# A nanobody against a DUF4387 domain-containing protein

The nanobody covered a surface made mostly of β-strands, with a short helical stretch, on a DUF4387 domain-containing protein from Pseudomonadota. Exposed aromatic rings lay there among basic and acidic side chains.

Target sequence: MKVLSEVAEVIRSKNAGPFVVTFDVFFKDRAEFEAVRAAGLVTRQAVCERYGVGDNALLGFEFYPFANALKFSIKREVSAGGPRDADAYGAQQHAPLLDMPALPD

Starting nanobody: EVQLQESGGGLVQAGGSLRLSCAASGSVSSIESAGWYRQAPGKQREVVAVIQPLDITRYVDSVKGRFTISRDNAKNTVYLQMNSLKPEDTAVYYCNVELEDRPFQHEWGKGTLVTVSS

A model of the two together, with the target as the first chain:
């Protein structure tokens, strides 16, 4: 089992306003991108389960073949930069993705 | 509420260069990602180049080594430097942008014509 951090060149997150966080996964090359997409382990449902959110909190989830990229956005319950926000830029909210199953052995 | 203005198109001889610009104005946050697309007469619009967060770029094979996409987020402007132009690069070129505060919403420019003569 390979995890997402082992197949991605870059994983990032950034706030897209006070209640939305956007995540980007940039794969090492087209072959890794297609293998992960075809494996079917990285899905809307898997992301929702990983973050403990319902489907209505996932505002978009798209694979971009030309860019070898996956992008998705999640609605947050806690305002960015508010008293309970430990990461005001949202730059570390991708930590739960790092060990997400991405490719079977 | 957001307007895209392309410029820099025109007529150029084969082997020449052009630099396209796409300026975003209006209620503009930072540019999250952008791309240049082109449509030749009788053909479907095709992707030419994209620039993603962290300035990660991709190009269609036919333009690799000749074209460079870049941006200046301080000016909310995207560029396409086109070198070693060929007649087959003749097309209307469109920019496309996605703003940080409007994920999955893509804004299109009106296009700028590039004609490359032999």
């Amino acid at each position: 089992m390979k995890v997402l951090s082992e197949v991605a060149e870059v994983i990032r997150s950034k706030n897209a306003g006070p209640f939305v966080v956007t995540f980007d996964v940039f794969f090492k090359d087209r072959a890794e991108f297609e293998a992960v997409r075809a494996a079917g382990l990285v899905t809307r449902q898997a992301v929702c389960e990983r973050y403990g959110v319902g489907d209505n909190a996932l505002l978009g989830f798209e694979f971009y073949p030309f860019a070898n990229a996956l992008k998705f956005s999640i609605k947050r319950e806690v305002s960015a930069g508010g008293p309970r926000d430990a990461d005001a830029y949202g730059a570390q909210q991708h930590a739960p993705l790092l060990d997400m199953p991405a490719l079977p052995d | 509420e957001v307007q895209l203005q392309e410029s820099g198109g025109g007529l150029v001889q084969a082997g020449g260069s052009l630099r396209l610009s796409c300026a975003a104005s209006g209620s503009v946050s930072s540019i999250e990602s952008a791309g240049w697309y082109r449509q030749a007469p009788g053909k479907q619009r095709e992707v030419v180049a994209v620039i993603q967060p962290l300035d990660i770029t991709r190009y269609v094979d036919s333009v690799k080594g000749r074209f460079t996409i870049s941006r200046d987020n301080a000016k909310n402007t995207v560029y396409l430097q086109m070198n070693s132009l060929k007649p087959e690069d003749t097309a209307v070129y469109y920019c496309n942008v996605e703003l940080e505060d409007r994920p999955f919403q893509h804004e299109w420019g009106k296009g700028t014509l590039v004609t490359v003569s032999s």

All structures and binding changes described here came from computational prediction, and none was measured. Residues are numbered sequentially along each chain, without an antibody numbering scheme. Each mutant was built on and compared with the template, meaning the best design up to that point, and every mutation was in the binder.

## Pro53Thr/Arg58Lys

In CDR2, Pro53 rested against the target's Arg12 and Phe26, and Arg58 against its Phe66 and Ala67. With Pro53Thr/Arg58Lys in place, the target was predicted to be engaged less well than by the template. Both new residues kept the old contacts, and Thr53 added a hydrogen bond to target Arg12 and contact with Asp24. Losing proline's rigidity or arginine's broad, flat end may have outweighed these additions, but the effects were not separated.

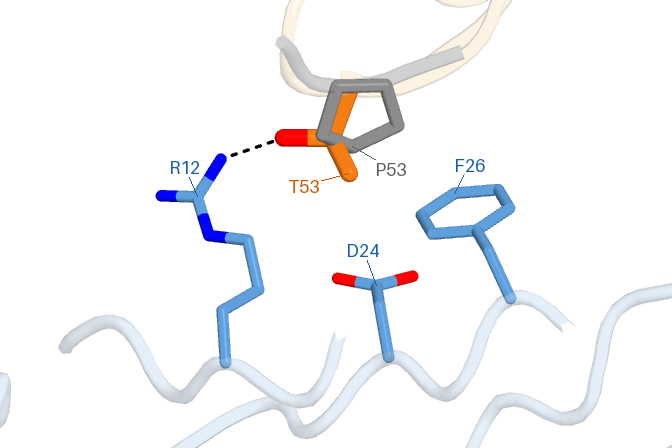
Pro53Thr, with the old side chain in gray, the new one in orange, and target Arg12, Asp24 and Phe26 in blue. Dashes in these pictures mark polar contacts in a single prediction; the text goes by what most predictions agree on, which may be fewer bonds.

## Arg58Tyr/Phe104Gly

Arg58 lay against target Phe66 and Ala67, while Phe104 in CDR3 covered target Gly60, Glu62, Lys71 and Phe72. Arg58Tyr/Phe104Gly came out far behind the template in the prediction. The mutant could not be placed reliably on the target. Removing the Phe104 ring was a plausible cause, although Tyr58 may have contributed.

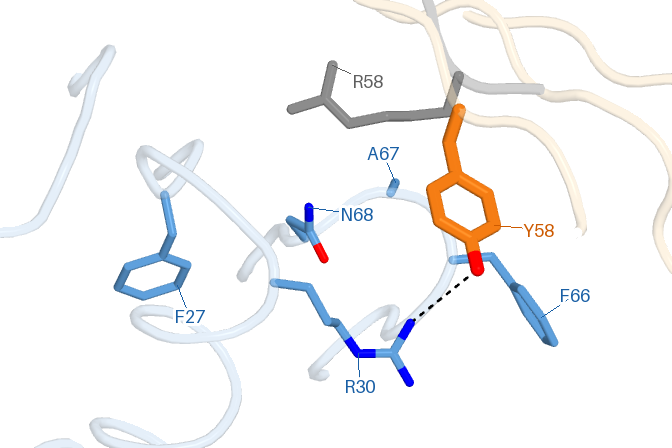
Arg58Tyr near target Phe27, Arg30, Phe66, Ala67 and Asn68.

## Ile56Pro

Ile56 in CDR2 leaned on the target's Phe26. Changing it to proline sharply decreased the binder's predicted affinity. No dependable bound arrangement emerged. Proline restricts the backbone and lacks an amide hydrogen, so it may have distorted the loop facing that ring.

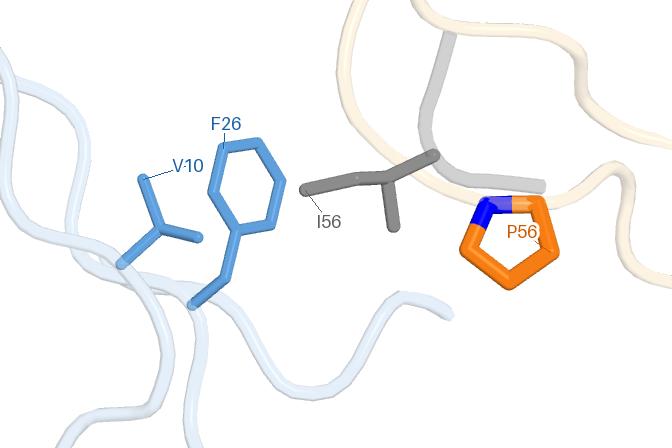
Ile56Pro beside target Val10 and Phe26.

## Glu98Trp/His106Ile

In CDR3, Glu98 formed a salt bridge with target Lys71, and His106 grazed target Tyr64. Adding Glu98Trp/His106Ile was predicted to make binding much weaker. The binder's position became too uncertain to assign contacts. Exchanging a paired charge for a bulky ring could explain the loss, though neither mutation was tried alone.

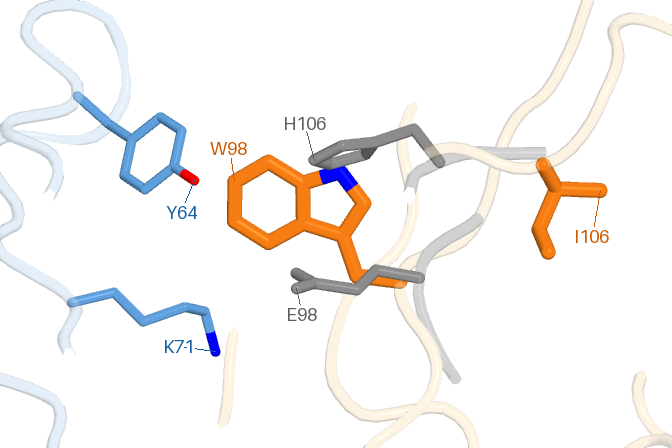
Glu98Trp/His106Ile laid onto the template's pose, with target Tyr64 and Lys71.

## Ser33Asn/Gln52Trp

Ser33 in CDR1 had no consistent partner, while Gln52 in CDR2 touched target Phe26 and Ala67. With Ser33Asn/Gln52Trp in place, the modelled binder engaged the target better than the template did. Trp52 kept glutamine's contacts and also reached target Tyr64, Ala69 and Lys71, while Asn33 only brushed that lysine. A more hydrophobic residue at 52 probably suited this aromatic patch, but the gain belonged to the pair. Both mutations were carried forward.

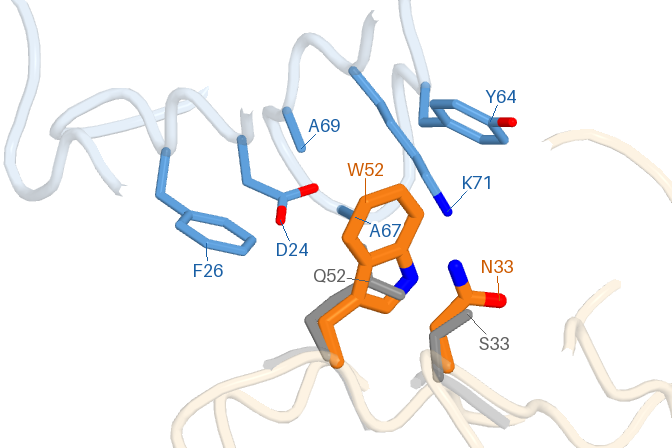
Ser33Asn/Gln52Trp among target Asp24, Phe26, Tyr64, Ala67, Ala69 and Lys71.

## Asp101Asn

Asp101 in CDR3 made only glancing contact with target Ala16. Asp101Asn was computed to be about level with the template and was not kept. Asn101 had no lasting contact with the target, suggesting that this peripheral position and its charge contributed little.

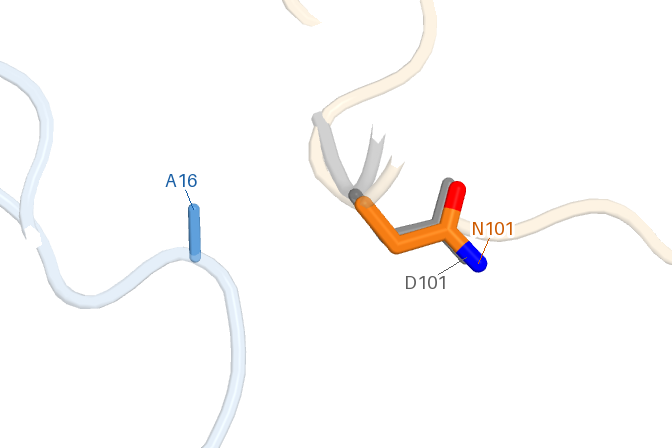
Asp101Asn near target Ala16.

## Pro53Asp

In the template, Pro53 now rested on target Arg12 alone. The change to aspartate decreased the predicted affinity. Asp53 formed salt bridges with target Arg12 and Lys14, binder Glu32 gained one with the same lysine, and binder Glu98 gained a hydrogen bond to target Tyr64. These contacts did not explain the loss. As with threonine, new polar interactions may have failed to repay the loss of proline's hold on the loop.

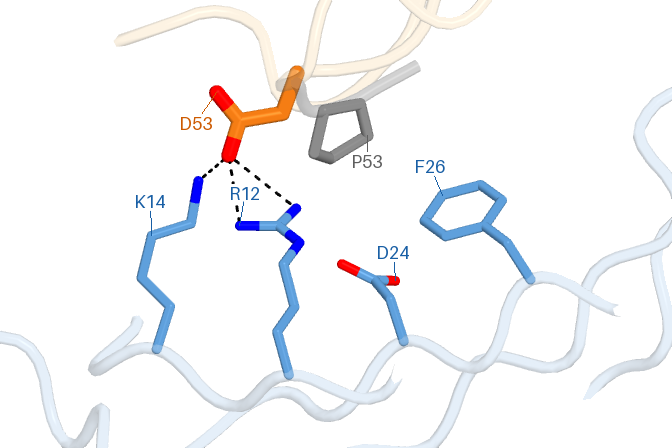
Pro53Asp with target Arg12, Lys14, Asp24 and Phe26.

## Phe104Thr

The Phe104 ring lay across target Gly60, Glu62, Lys71 and Phe72. Putting threonine there made the computed binding far weaker. Thr104 reached only Gly60, and the salt bridge from binder Glu98 to target Lys71 disappeared. Glycine leaves room on a strand's surface, and the ring probably filled that space while helping to position the lysine.

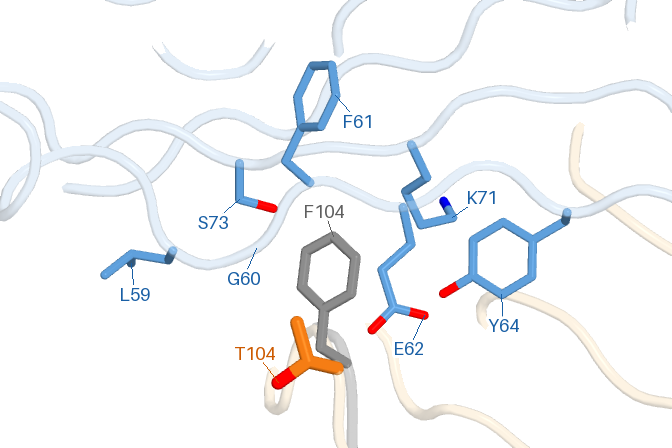
Phe104Thr against target residues including Gly60, Glu62 and Lys71.

## Tyr59Leu

The binder's Tyr59, in CDR2, skimmed target Phe66. With Tyr59Leu in place, predicted engagement was about as good as with the template, which was retained. Leu59 made the same marginal contact, so an aromatic ring seemed unnecessary here.

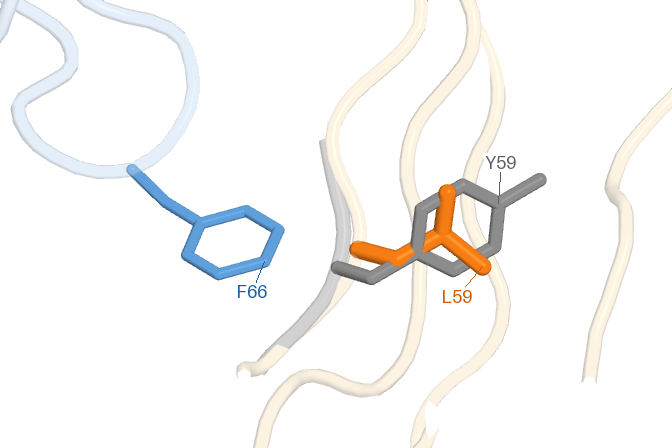
Tyr59Leu beside target Phe66.

## Tyr59Phe

The same tyrosine, at the fringe of target Phe66, was changed to phenylalanine. This mutant came out roughly even with the template in the prediction and was not adopted. Contact remained faint, consistent with an edge position where the hydroxyl added little.

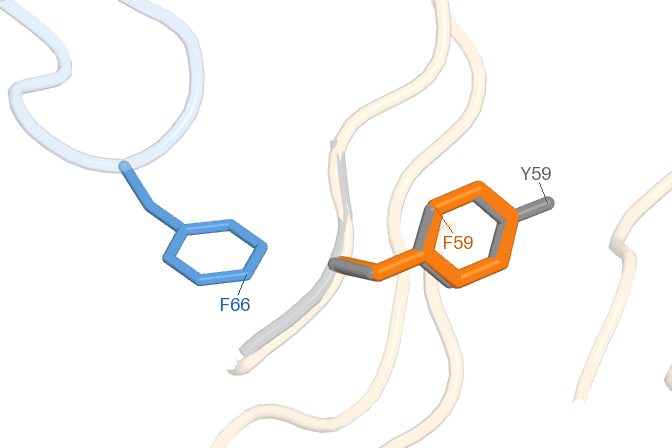
Tyr59Phe beside target Phe66.

## Ile56Leu

Ile56, which sat against target Phe26, was replaced by its isomer leucine. The change left the expected affinity essentially unaltered, and the template stood. Leu56 preserved the contact. Set beside the proline result, this suggested that either branching pattern served, provided the backbone could keep its shape.

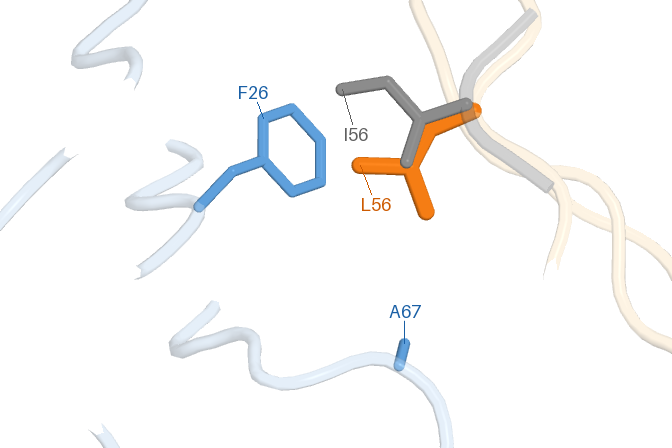
Ile56Leu with target Phe26 and Ala67.

## Trp52Ile

Trp52 spanned target Phe26, Tyr64, Ala67, Ala69 and Lys71. Introducing Trp52Ile made little difference to predicted binding, so tryptophan stayed. Ile52 touched only Phe26, and binder Glu32 lost its salt bridge to target Arg12. Hydrophobic contact with Phe26 may therefore have mattered more than tryptophan's wider reach.

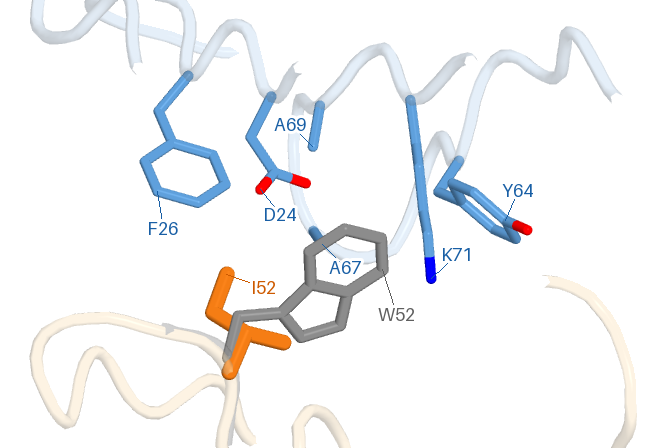
Trp52Ile among target Asp24, Phe26, Tyr64, Ala67, Ala69 and Lys71.

## Phe104Arg

Phe104, seated on target Gly60, Glu62, Lys71 and Phe72, was exchanged for arginine. With this mutation, the target was predicted to be engaged far less well than by the template. Arg104 touched target Leu59 and Gly60 and formed a salt bridge with Glu62, but it also approached the target's positively charged Arg44. Binder Glu98 again lost its bridge to target Lys71. The new ion pair apparently could not make up for the missing ring and the possible repulsion.

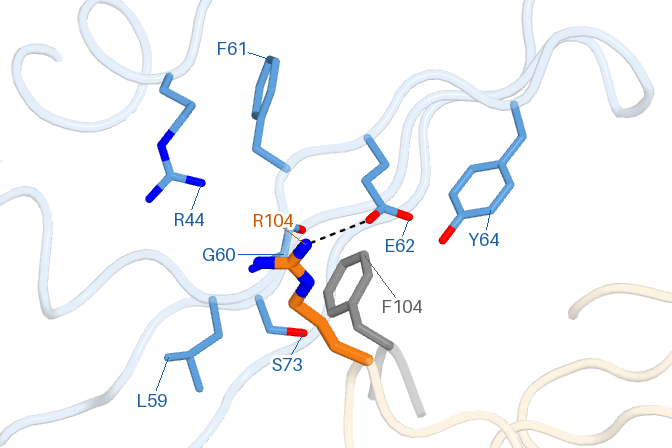
Phe104Arg with target residues including Arg44, Leu59, Gly60 and Glu62.

## Glu32Asp

Glu32 in CDR1 formed salt bridges with target Arg12 and Lys71 while lying near the target's negatively charged Asp24. Glu32Asp came out ahead of the template in the prediction and was carried forward. Asp32 kept the bridge to Lys71 and remained near Asp24, but no longer paired with Arg12, and binder Glu98 lost its own bridge to Lys71. The shorter acid may have fitted this charged cluster more easily, although the contacts alone did not account for the gain.

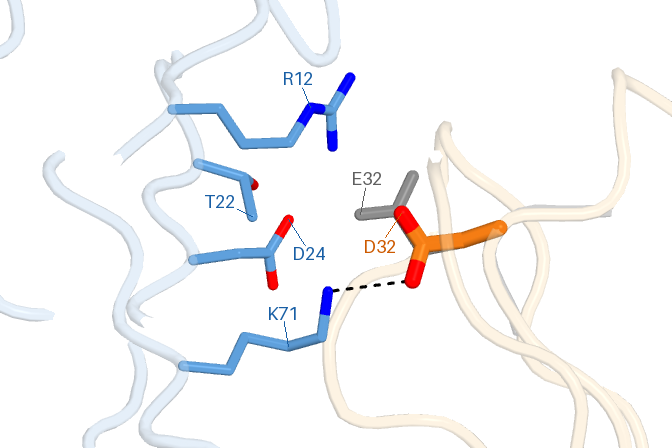
Glu32Asp with target Arg12, Thr22, Asp24 and Lys71.

## Val50Glu

Val50 in CDR2 lay against target Phe66. The change to glutamate increased the binder's predicted affinity, and this mutant became the template. Glu50 still touched Phe66, presumably through its methylene groups. Binder Glu98 regained its salt bridge with target Lys71, while Trp52 lost contact with target Ala69 and Lys71. Glu50 made no salt bridge to the target itself, so the benefit may have come indirectly, through rearrangement around the lysine.

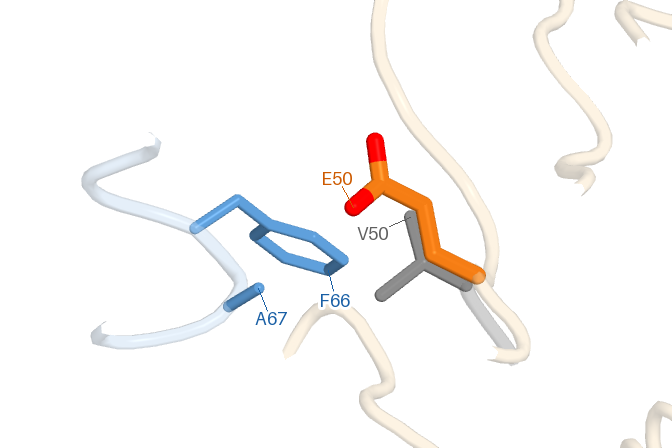
Val50Glu beside target Phe66 and Ala67.

## Trp52Asp

Trp52 now lay on target Phe26, Tyr64 and Ala67. Adding Trp52Asp was expected to weaken binding greatly. The prediction gave no trustworthy complex to inspect. Since isoleucine had been tolerated, the likely problem was a small, charged group on a hydrophobic patch, perhaps made worse by the binder's acids at 32 and 50.

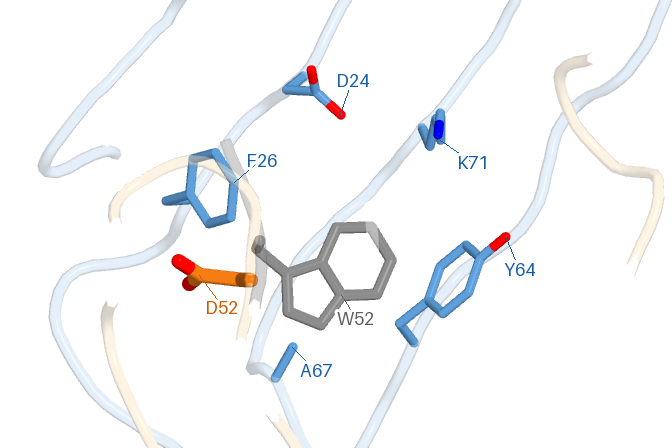
Trp52Asp with target Asp24, Phe26, Tyr64, Ala67 and Lys71.

## Glu100Leu/Phe104Asn

Glu100 in CDR3 lay along target Lys14 and formed a salt bridge with it, while Phe104 covered target Gly60, Glu62, Lys71 and Phe72. With Glu100Leu/Phe104Asn in place, modelled engagement was far poorer than with the template, and the pair was dropped. Leu100 touched target Lys14, Ala16 and Thr22 without the salt bridge, and Asn104 reached only Gly60. Binder Asp32 and Trp52 gained close contact with target Lys71, and Glu98 gained a hydrogen bond to target Tyr64. The other mutants at 104 pointed to the missing ring as the likely cause, leaving the effect of Leu100 unresolved.

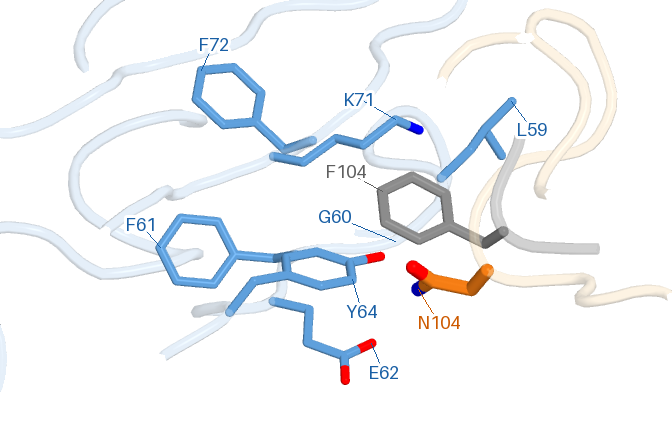
Phe104Asn against target residues including Gly60, Glu62, Lys71 and Phe72.

## Glu32Asp/Ser33Asn/Val50Glu/Gln52Trp

The best design overall combined these mutations. It was predicted to bind far better than the starting nanobody, and its interface was modelled with confidence.

Final nanobody: EVQLQESGGGLVQAGGSLRLSCAASGSVSSIDNAGWYRQAPGKQREVVAEIWPLDITRYVDSVKGRFTISRDNAKNTVYLQMNSLKPEDTAVYYCNVELEDRPFQHEWGKGTLVTVSS

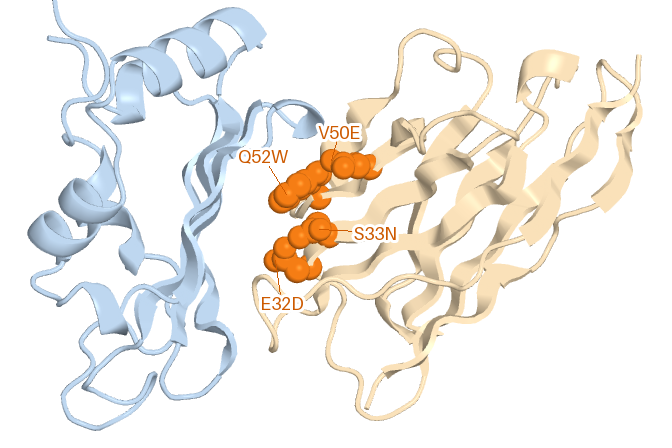
The final complex, with the target in pale blue, the binder in pale orange and the side chains changed by Glu32Asp/Ser33Asn/Val50Glu/Gln52Trp as orange spheres.

## What this target wants from a binder

The predictions most clearly favored phenylalanine at binder position 104, over target Gly60, Glu62, Lys71 and Phe72. Every mutant lacking it fell far behind, although no other aromatic residue was tried. They also favored hydrophobic cover for target Phe26, with tryptophan or isoleucine at 52 and isoleucine or leucine at 56, along with proline at 53 beside target Arg12.

Around these contacts, the favored design placed acids opposite the target's lysines: Asp32 and Glu98 for Lys71, and Glu100 for Lys14. Aspartate outperformed glutamate at 32, whereas 98 and 100 were changed only in double mutants. Against target Phe66, glutamate was preferred to valine at 50, with binder Val47 and Arg58 also touching the ring. Binder positions 59 and 101 were indifferent to the mutations tried.

The predictions argued against small or charged residues at 104, aspartate at 52, proline at 56 and giving up proline at 53. New salt bridges from 53 and 104 both came with weaker predicted binding, so an extra ion pair was a poor trade for a loop-shaping proline or a well-seated aromatic ring.